# Substitutions in a minibinder against an archaeal thiazoline hydrolase

The target was L-2-amino-thiazoline-4-carboxylic acid hydrolase from a Candidatus Lokiarchaeota archaeon, possibly a single domain of it. Its site was a mostly helical surface bordered by loops, which a 77-residue minibinder met chiefly through its second helix.

Target sequence: MSDIERFFKIKNKNTEELKEILIKNWMSHDGFWFFHCLQLCGIEKTNIINRAAVRSMSLLEIERLKKMFEIEIISTFDDLKNVIHLIFQVVKANFMDFEYFFPKDNVIIFRMNNCFAHDGVKRIGALEEYKCGIFLRIDCWLEGLDLEYETNPEDFGCLLRDYGKCERKYLFKFK

Starting binder: RDEMERRLLAVGEEEVARHRAESDFPDEVIEAARRLVLFLYVMFRPMNGPGDLDEDEEDYLERAVRRVLRSFFREHR

In silico complex, binder last:
């Protein structure tokens, strides 16, 4: 076996494995960035910084995804369902315990069954004033897709803290 | 409670004690170091999925805690 063949055999990883490690590294940076901002600036400034960063990233992210999948006008709920599947095909890693389902026409429920952001901020005593960035990211995607919708709950900081479960219902309005 | 969490907390306390013996750190730096160990574990555990960590993963994680804390205390001297 040549040195080149041995090198590729030892270090060669498939696309799914590479995606998983890249997302783990991205999310680790995001979490530790939040943590160190919290320690230096307090929760109020950290919430502002984090949500601003999420908004900027998510609005750019949806434009990249629209280009990648050639997404144009979403005219029906069936179109939206397909777009949601495509988005999560890219952004969801295997370690994320995040679900979405379509209980009835024009309705999407998003659910986080295990949220390490909640658990992390709780463990370090910052949960009371914590403001979620995860659903802000989703809302930014929907804004970038030019969709109209209502949400339940409408107002929250952290869904698990405020309502006992991390779940949010979106009712979409198509013409 | 998770045994891996207890092991990491013990490693963290060992590092805290080591650095406290060598230098005076404000209480808030000591508490931040402790929170960092907890946060590192909370970030790591779900990313490795369900089930027990193998011996190599446990050793790696303990090394990461020691290195992260040593860097943290060096920056706060």

All structures and binding outcomes here came from computational prediction, and none was measured. Each candidate was built on the baseline, the best design up to that point, and compared with it. Substitutions are always in the binder, and target residues are marked as such.

## Along the binder's second helix

The first candidate combined L36Y and L40N. L36 had rested against target F32, F35 and H36, and L40 against target F32. The predicted effect on target engagement was a large reduction. No reliable binding geometry emerged, though a bulkier ring and a polar amide may have suited this aromatic patch poorly.

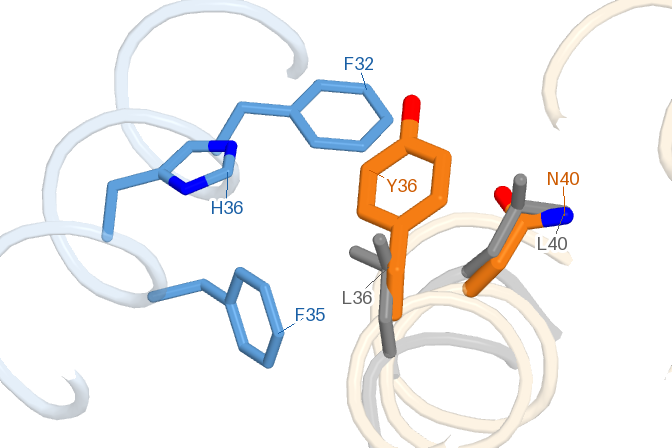
L36Y and L40N near target F32, F35 and H36, with old side chains in gray, new ones in orange and target residues in blue. The close-ups each come from a single predicted structure, whose polar contacts are dashed; a bond that most other predictions lack is treated as absent in the text.

Next came F39Y, V42I, M47G and F72Y. F39 had lain among target G31, F32, F35, G120 and I124; V42 against target F116, D119 and G120; M47 against target K24, M27, F95 and F116; and F72, on the third helix, against target H36. The binder bearing all four was predicted to perform like the baseline, and was not kept. Y39 added a hydrogen bond to the backbone of target G31 and I42 reached target R123, while G47 and Y72 only grazed the surface. Gains and losses may have cancelled.

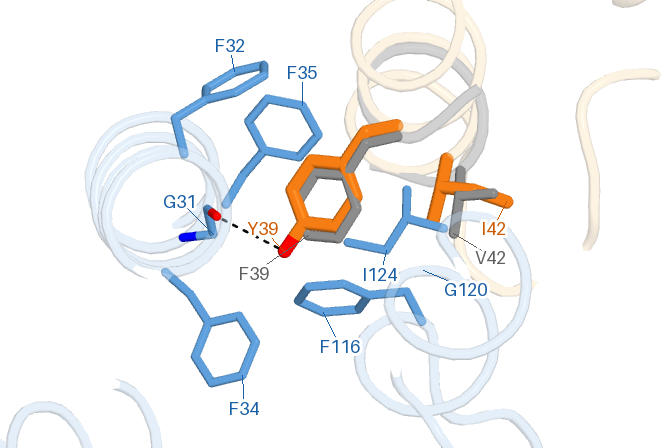
F39Y and V42I beside target G31, F35, F116, G120 and I124.

R1M and M47E were tried together. R1 had no lasting target contact, whereas M47 both lay against the target and hydrogen-bonded through its backbone to target K24. The modelled interface was plausibly less stable. It could not be placed with confidence, but a carboxylate may have been unwelcome beside target M27 and F95.

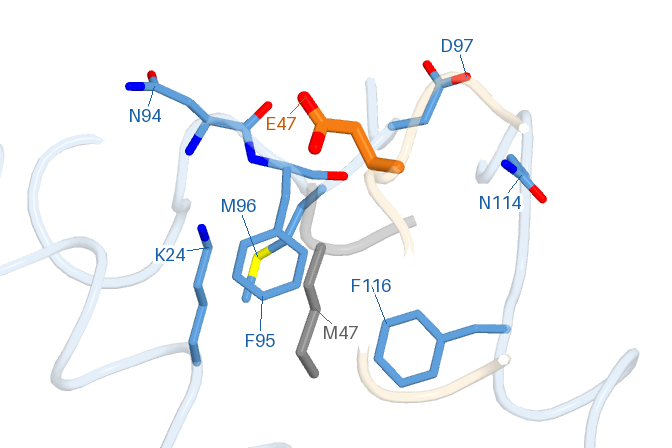
M47E laid onto the earlier design's pose, near target K24, F95, D97 and F116.

Another candidate carried E5Y, R35V, V42L and F72N. E5, on the first helix, had formed a salt bridge with target R123, and R35 had lain along target F35 and I124. V42 had covered target F116, D119 and G120, and F72 target H36. Carrying these, the binder was severely impaired in predicted binding. With no dependable pose, the loss could not be traced to any one substitution.

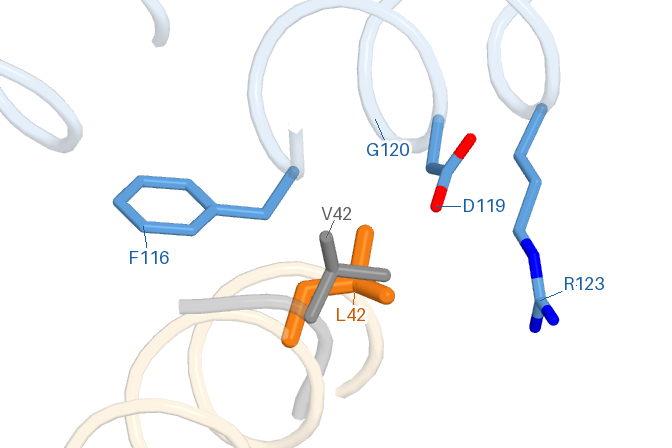
V42L beside target F116, D119, G120 and R123.

F39Y was then paired with P46Y. F39 had occupied the hollow around target G31 and G120, while P46, near the end of the second helix, had touched only target F116. With this pair, the binder likely ranked far above the baseline, and it became the new baseline. Y39 again bonded to the backbone of target G31. Y46 spread across target M27, F95, N114, C115 and F116 and hydrogen-bonded to the N114 backbone. Since F39Y had already appeared in a neutral candidate, this broad new contact was the likelier source of the gain, although neither substitution was tested alone.

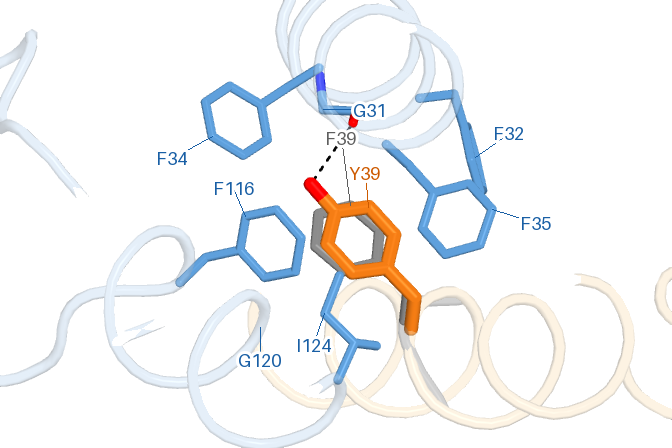
F39Y among target G31, F32, F35, F116, G120 and I124.

## The rim and the central hollow

E5F and N48D altered two peripheral positions: E5 had paired with target R123, and N48 had brushed target K24. The variant was predicted to bind about as well, and the baseline stood. F5 made no persistent contact, D48 remained marginal, and binder Y41 now leaned on target R123. The salt bridge appeared dispensable.

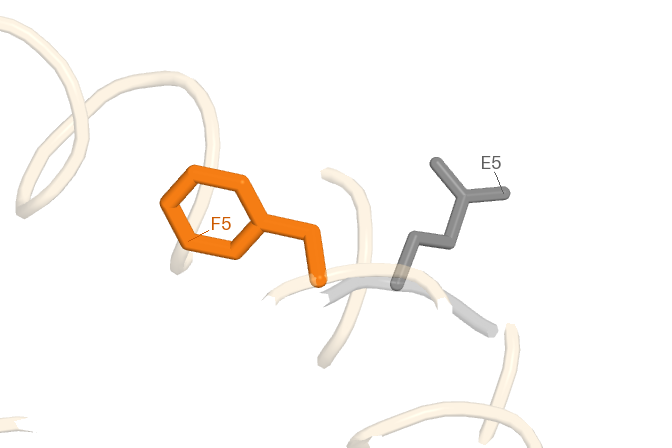
E5F with the old binder laid onto the new pose, and no target residue near enough to be drawn.

R35G, Y39S, L40V and M43A each shortened a side chain. R35 had touched target F35 and I124 and hydrogen-bonded to target Q39, and Y39 had filled the hollow. L40 had met target F32, and M43 target S28, G31, F32 and F116. Predicted engagement fell sharply. No credible complex was obtained, probably because so much buried surface had been removed at once.

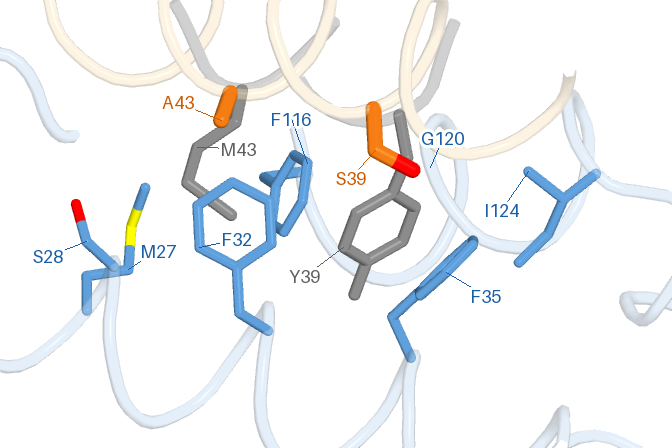
Y39S and M43A laid onto the earlier design's pose, near target S28, F32, F35 and F116.

R35M and M43E replaced the arginine bonded to target Q39 and the methionine lying over target G31. The binder bearing them underperformed the baseline in prediction. M35 retained target F35 and I124 but lost the hydrogen bond. E43 bonded to target S28 but left G31. Placing a charge between target F32 and F116 may have cost more than that bond returned.

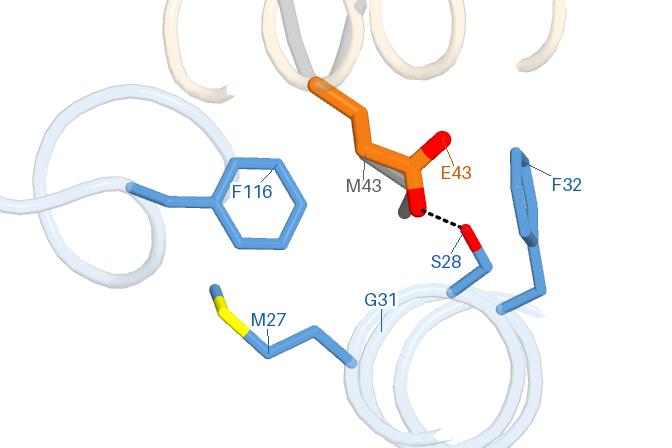
M43E beside target M27, S28, G31, F32 and F116.

The next candidate joined E5S, L36V, Y39M and M47D. E5 had paired with target R123, L36 had met target F32, F35 and H36, Y39 had sat in the hollow, and M47 had touched target K24, M27, S28 and F95. The interface was predicted to be much less stable. Its geometry was too uncertain to read; thinner hydrophobic packing and another acid at position 47 were both possible causes.

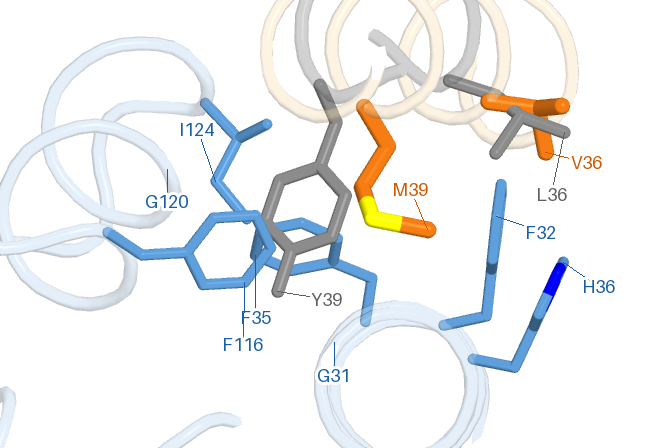
Y39M and L36V near target G31, F32, F35, H36 and F116.

R35K and Y39F changed two hydrogen-bond donors, whose partners had been target Q39 and the backbone of target G31, respectively. Carrying them, the binder was essentially unchanged in predicted binding, and neither was adopted. K35 bonded to the backbone of target I124 instead, and F39 kept all of the tyrosine's packing. The ring seemed to matter more than its hydroxyl.

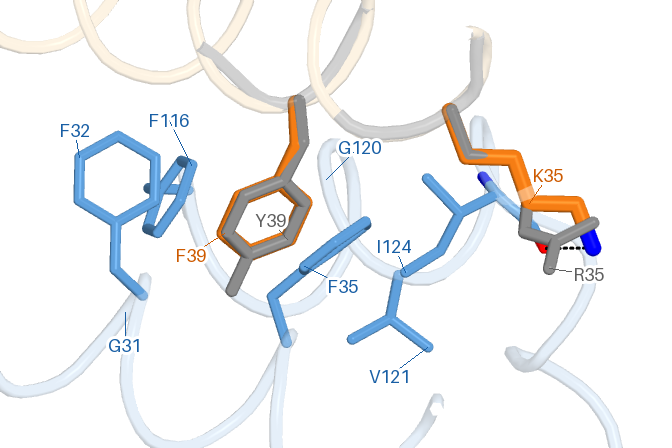
Y39F and R35K beside target G31, F35, F116, G120 and I124.

## The two ends of the contact strip

R35K was also combined with M47L. R35 had lain on target F35 and I124 at one end of the strip, and M47 on target K24, M27, S28 and F95 at the other. With both, the binder likely ranked alongside the baseline, which stayed in place. K35 preserved the packing, while L47 held target M27 and F95 and made a backbone hydrogen bond to target K24. Leucine was apparently an adequate stand-in.

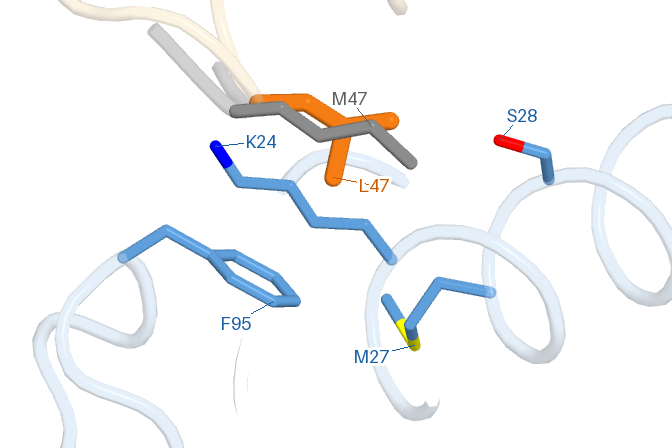
M47L beside target K24, M27, S28 and F95.

R35I and Y46M replaced the arginine beside target F35, I124 and Q39 and the tyrosine spanning target M27, F95 and N114 to F116. The variant was predicted to bind far worse. I35 kept its packing without the hydrogen bond, but M46 reached only target F116, and binder Y39 lost contact with that residue. The shrunken footprint at position 46 was the likelier cause.

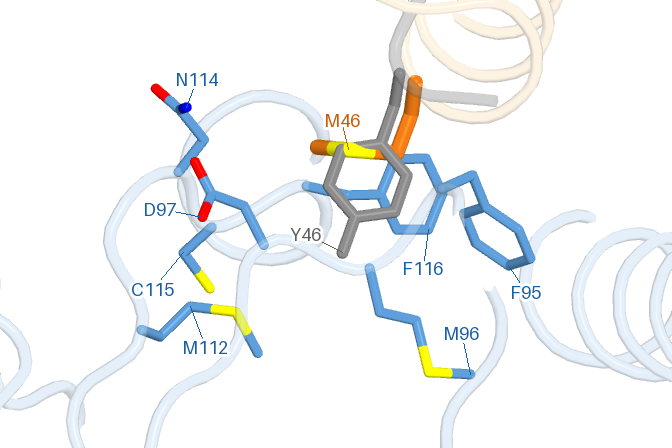
Y46M near target F95, M112, N114, C115 and F116.

A32N and V42I followed. A32 had touched target Q39, and V42 target F116, D119, G120 and R123. Predicted engagement was comparable to the baseline, so both were set aside. Each new side chain kept the same partners, suggesting room for slightly larger residues but little to gain from them.

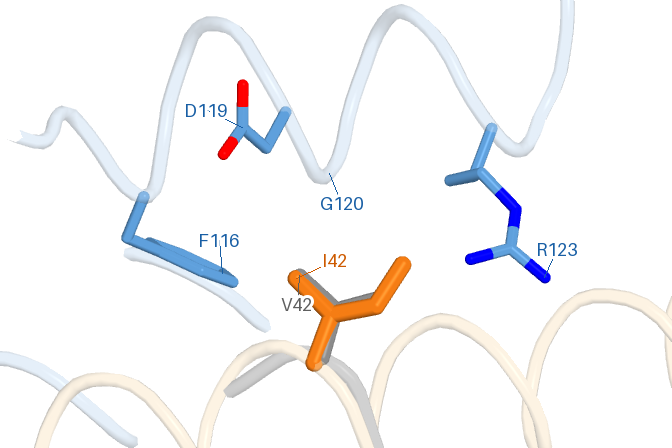
V42I beside target F116, D119, G120 and R123.

Y39F, M43Q, Y46S and F72L were introduced together. Y39 and M43 had flanked target G31, Y46 had reached the loops bearing target F95 and N114, and F72 had met target H36. The binder bearing them was predicted to underperform the baseline by a wide margin. Q43 retained only target F32, S46 and L72 made glancing contacts, and binder residues 39 and 42 both lost target F116. Because Y39F had been tolerated earlier, the losses at positions 43 and 46 probably weighed more.

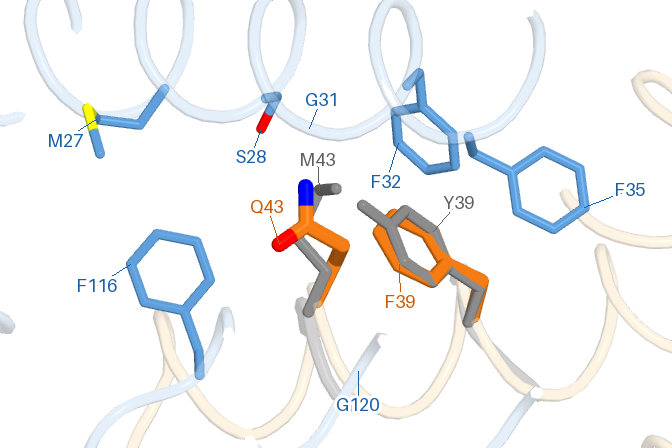
Y39F and M43Q near target S28, G31, F32, F35 and F116.

R35K was next paired with M47Q, again replacing the arginine on target F35 and I124 and the methionine by target K24, M27, S28 and F95. The modelled interface was plausibly more stable, and this candidate became the baseline. Q47 stayed against target K24, M27 and F95 while hydrogen-bonding to target S28 and the K24 backbone. K35 bonded to the backbone of target I124, and binder H76 to target Q39. The neutral R35K and M47L candidate differed only at position 47, which pointed to glutamine, probably because its uncharged amide could bond without sacrificing packing.

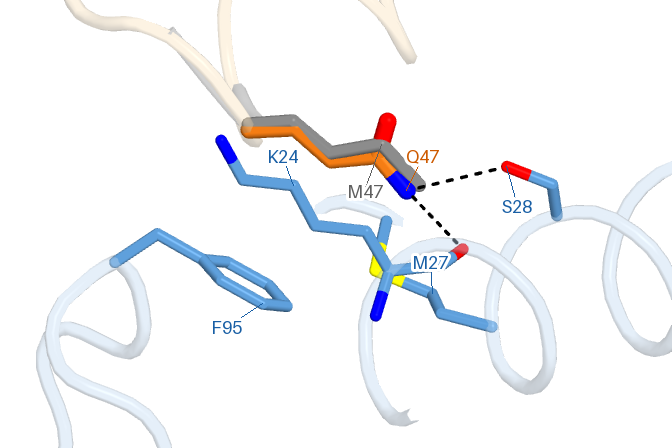
M47Q beside target K24, M27, S28 and F95.

## The aromatic face and its surroundings

Y39I and F72N replaced two rings, one seated between target G31 and G120 and the other against target H36. Carrying both, the binder was impaired in predicted binding. I39 lost target G31 and F116, N72 scarcely reached target H36, and the bond from binder H76 disappeared. A short, branched side chain probably could not fill the hollow as a flat ring did, though F72N may have contributed.

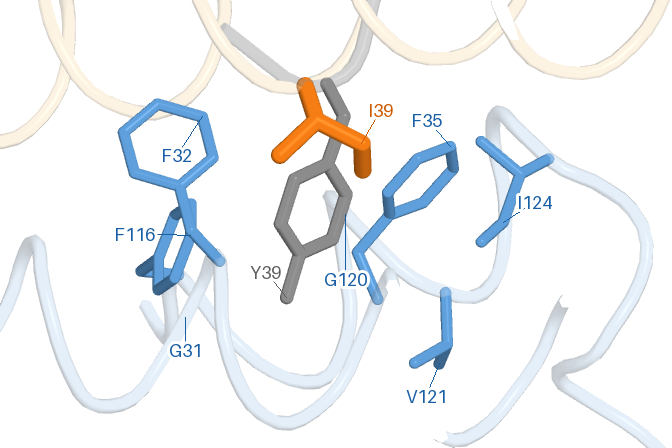
Y39I among target G31, F32, F35, F116, G120 and I124.

L40M, Y41D, E58Y and E75A came next. L40 had touched target F32, while Y41 and the two third-helix glutamates had no consistent target contact. With these four, the binder likely ranked above the baseline and replaced it. M40 still met target F32, the other three remained uninvolved, and a few contacts elsewhere were lost, including the K35 hydrogen bond. The contacts did not explain the gain.

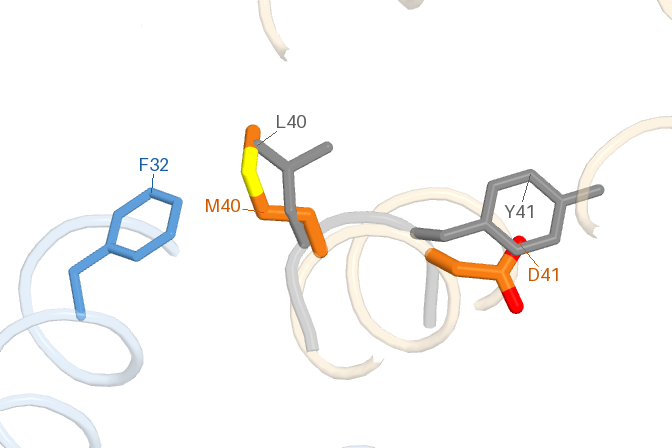
L40M and Y41D with target F32.

L36W and M43V replaced the leucine on target F32 and F35 and the methionine on target S28, G31, F32 and F116. The variant was predicted to bind far worse. W36 added target H36 and binder D41 formed a salt bridge with target R123, but V43 no longer reached target S28 or G31. Binder Y39 lost target F116, and Y46 lost target C115. A bulky indole and a shortened side chain may together have unseated the helix.

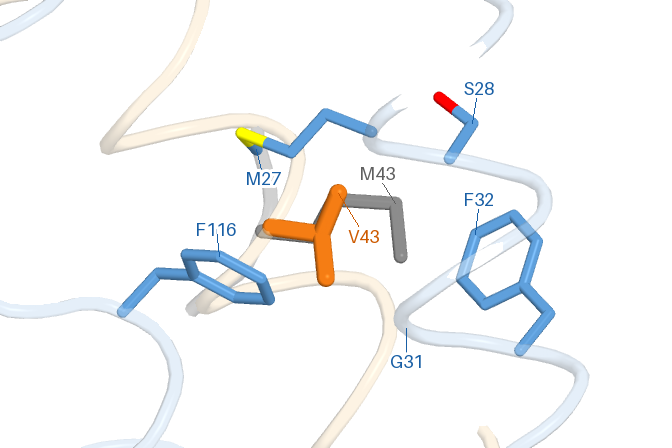
M43V near target M27, S28, G31, F32 and F116.

## What the target wants from a binder

The best design carried R35K, F39Y, L40M, Y41D, P46Y, M47Q, E58Y and E75A. It was predicted to bind far better than the starting binder, with a confidently modelled interface.

Final binder: RDEMERRLLAVGEEEVARHRAESDFPDEVIEAARKLVLYMDVMFRYQNGPGDLDEDEYDYLERAVRRVLRSFFRAHR

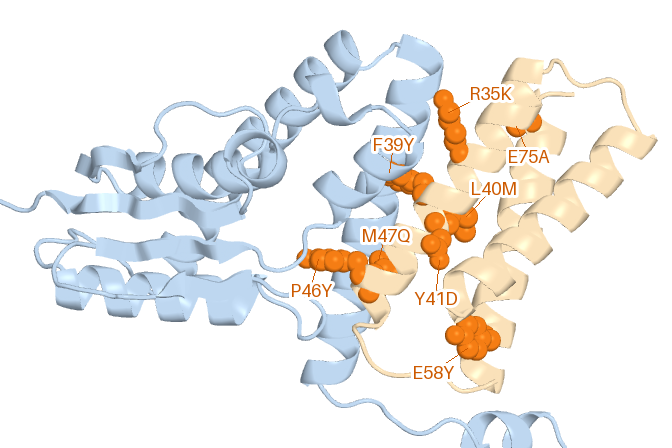
The whole final complex, with the target in pale blue, the binder in pale orange and side chains that differ from the start as orange spheres.

The predictions favored a largely hydrophobic helix face built on binder positions 36, 39, 40, 42, 43, 46 and 47. They favored tyrosine or phenylalanine at 39, in the hollow by target G31 and G120, and methionine at 43, reaching from target S28 to F116. Tyrosine at 46 covered the loops around target F95 and N114, and glutamine at 47 bonded to target K24 and S28. Leucine suited 36, leucine or methionine 40, and valine or isoleucine 42. At the rim, the better-ranked designs kept lysine or arginine at 35 and an aromatic residue at 72.

The predictions argued against acids at 43 or 47, smaller or nonaromatic residues at 39 and 46, shortening 40 or 43, and resizing 36. These substitutions were all tested in combination, so their individual costs remained inferences. Added hydrogen bonds or salt bridges did not make up for lost central packing in the predicted rankings.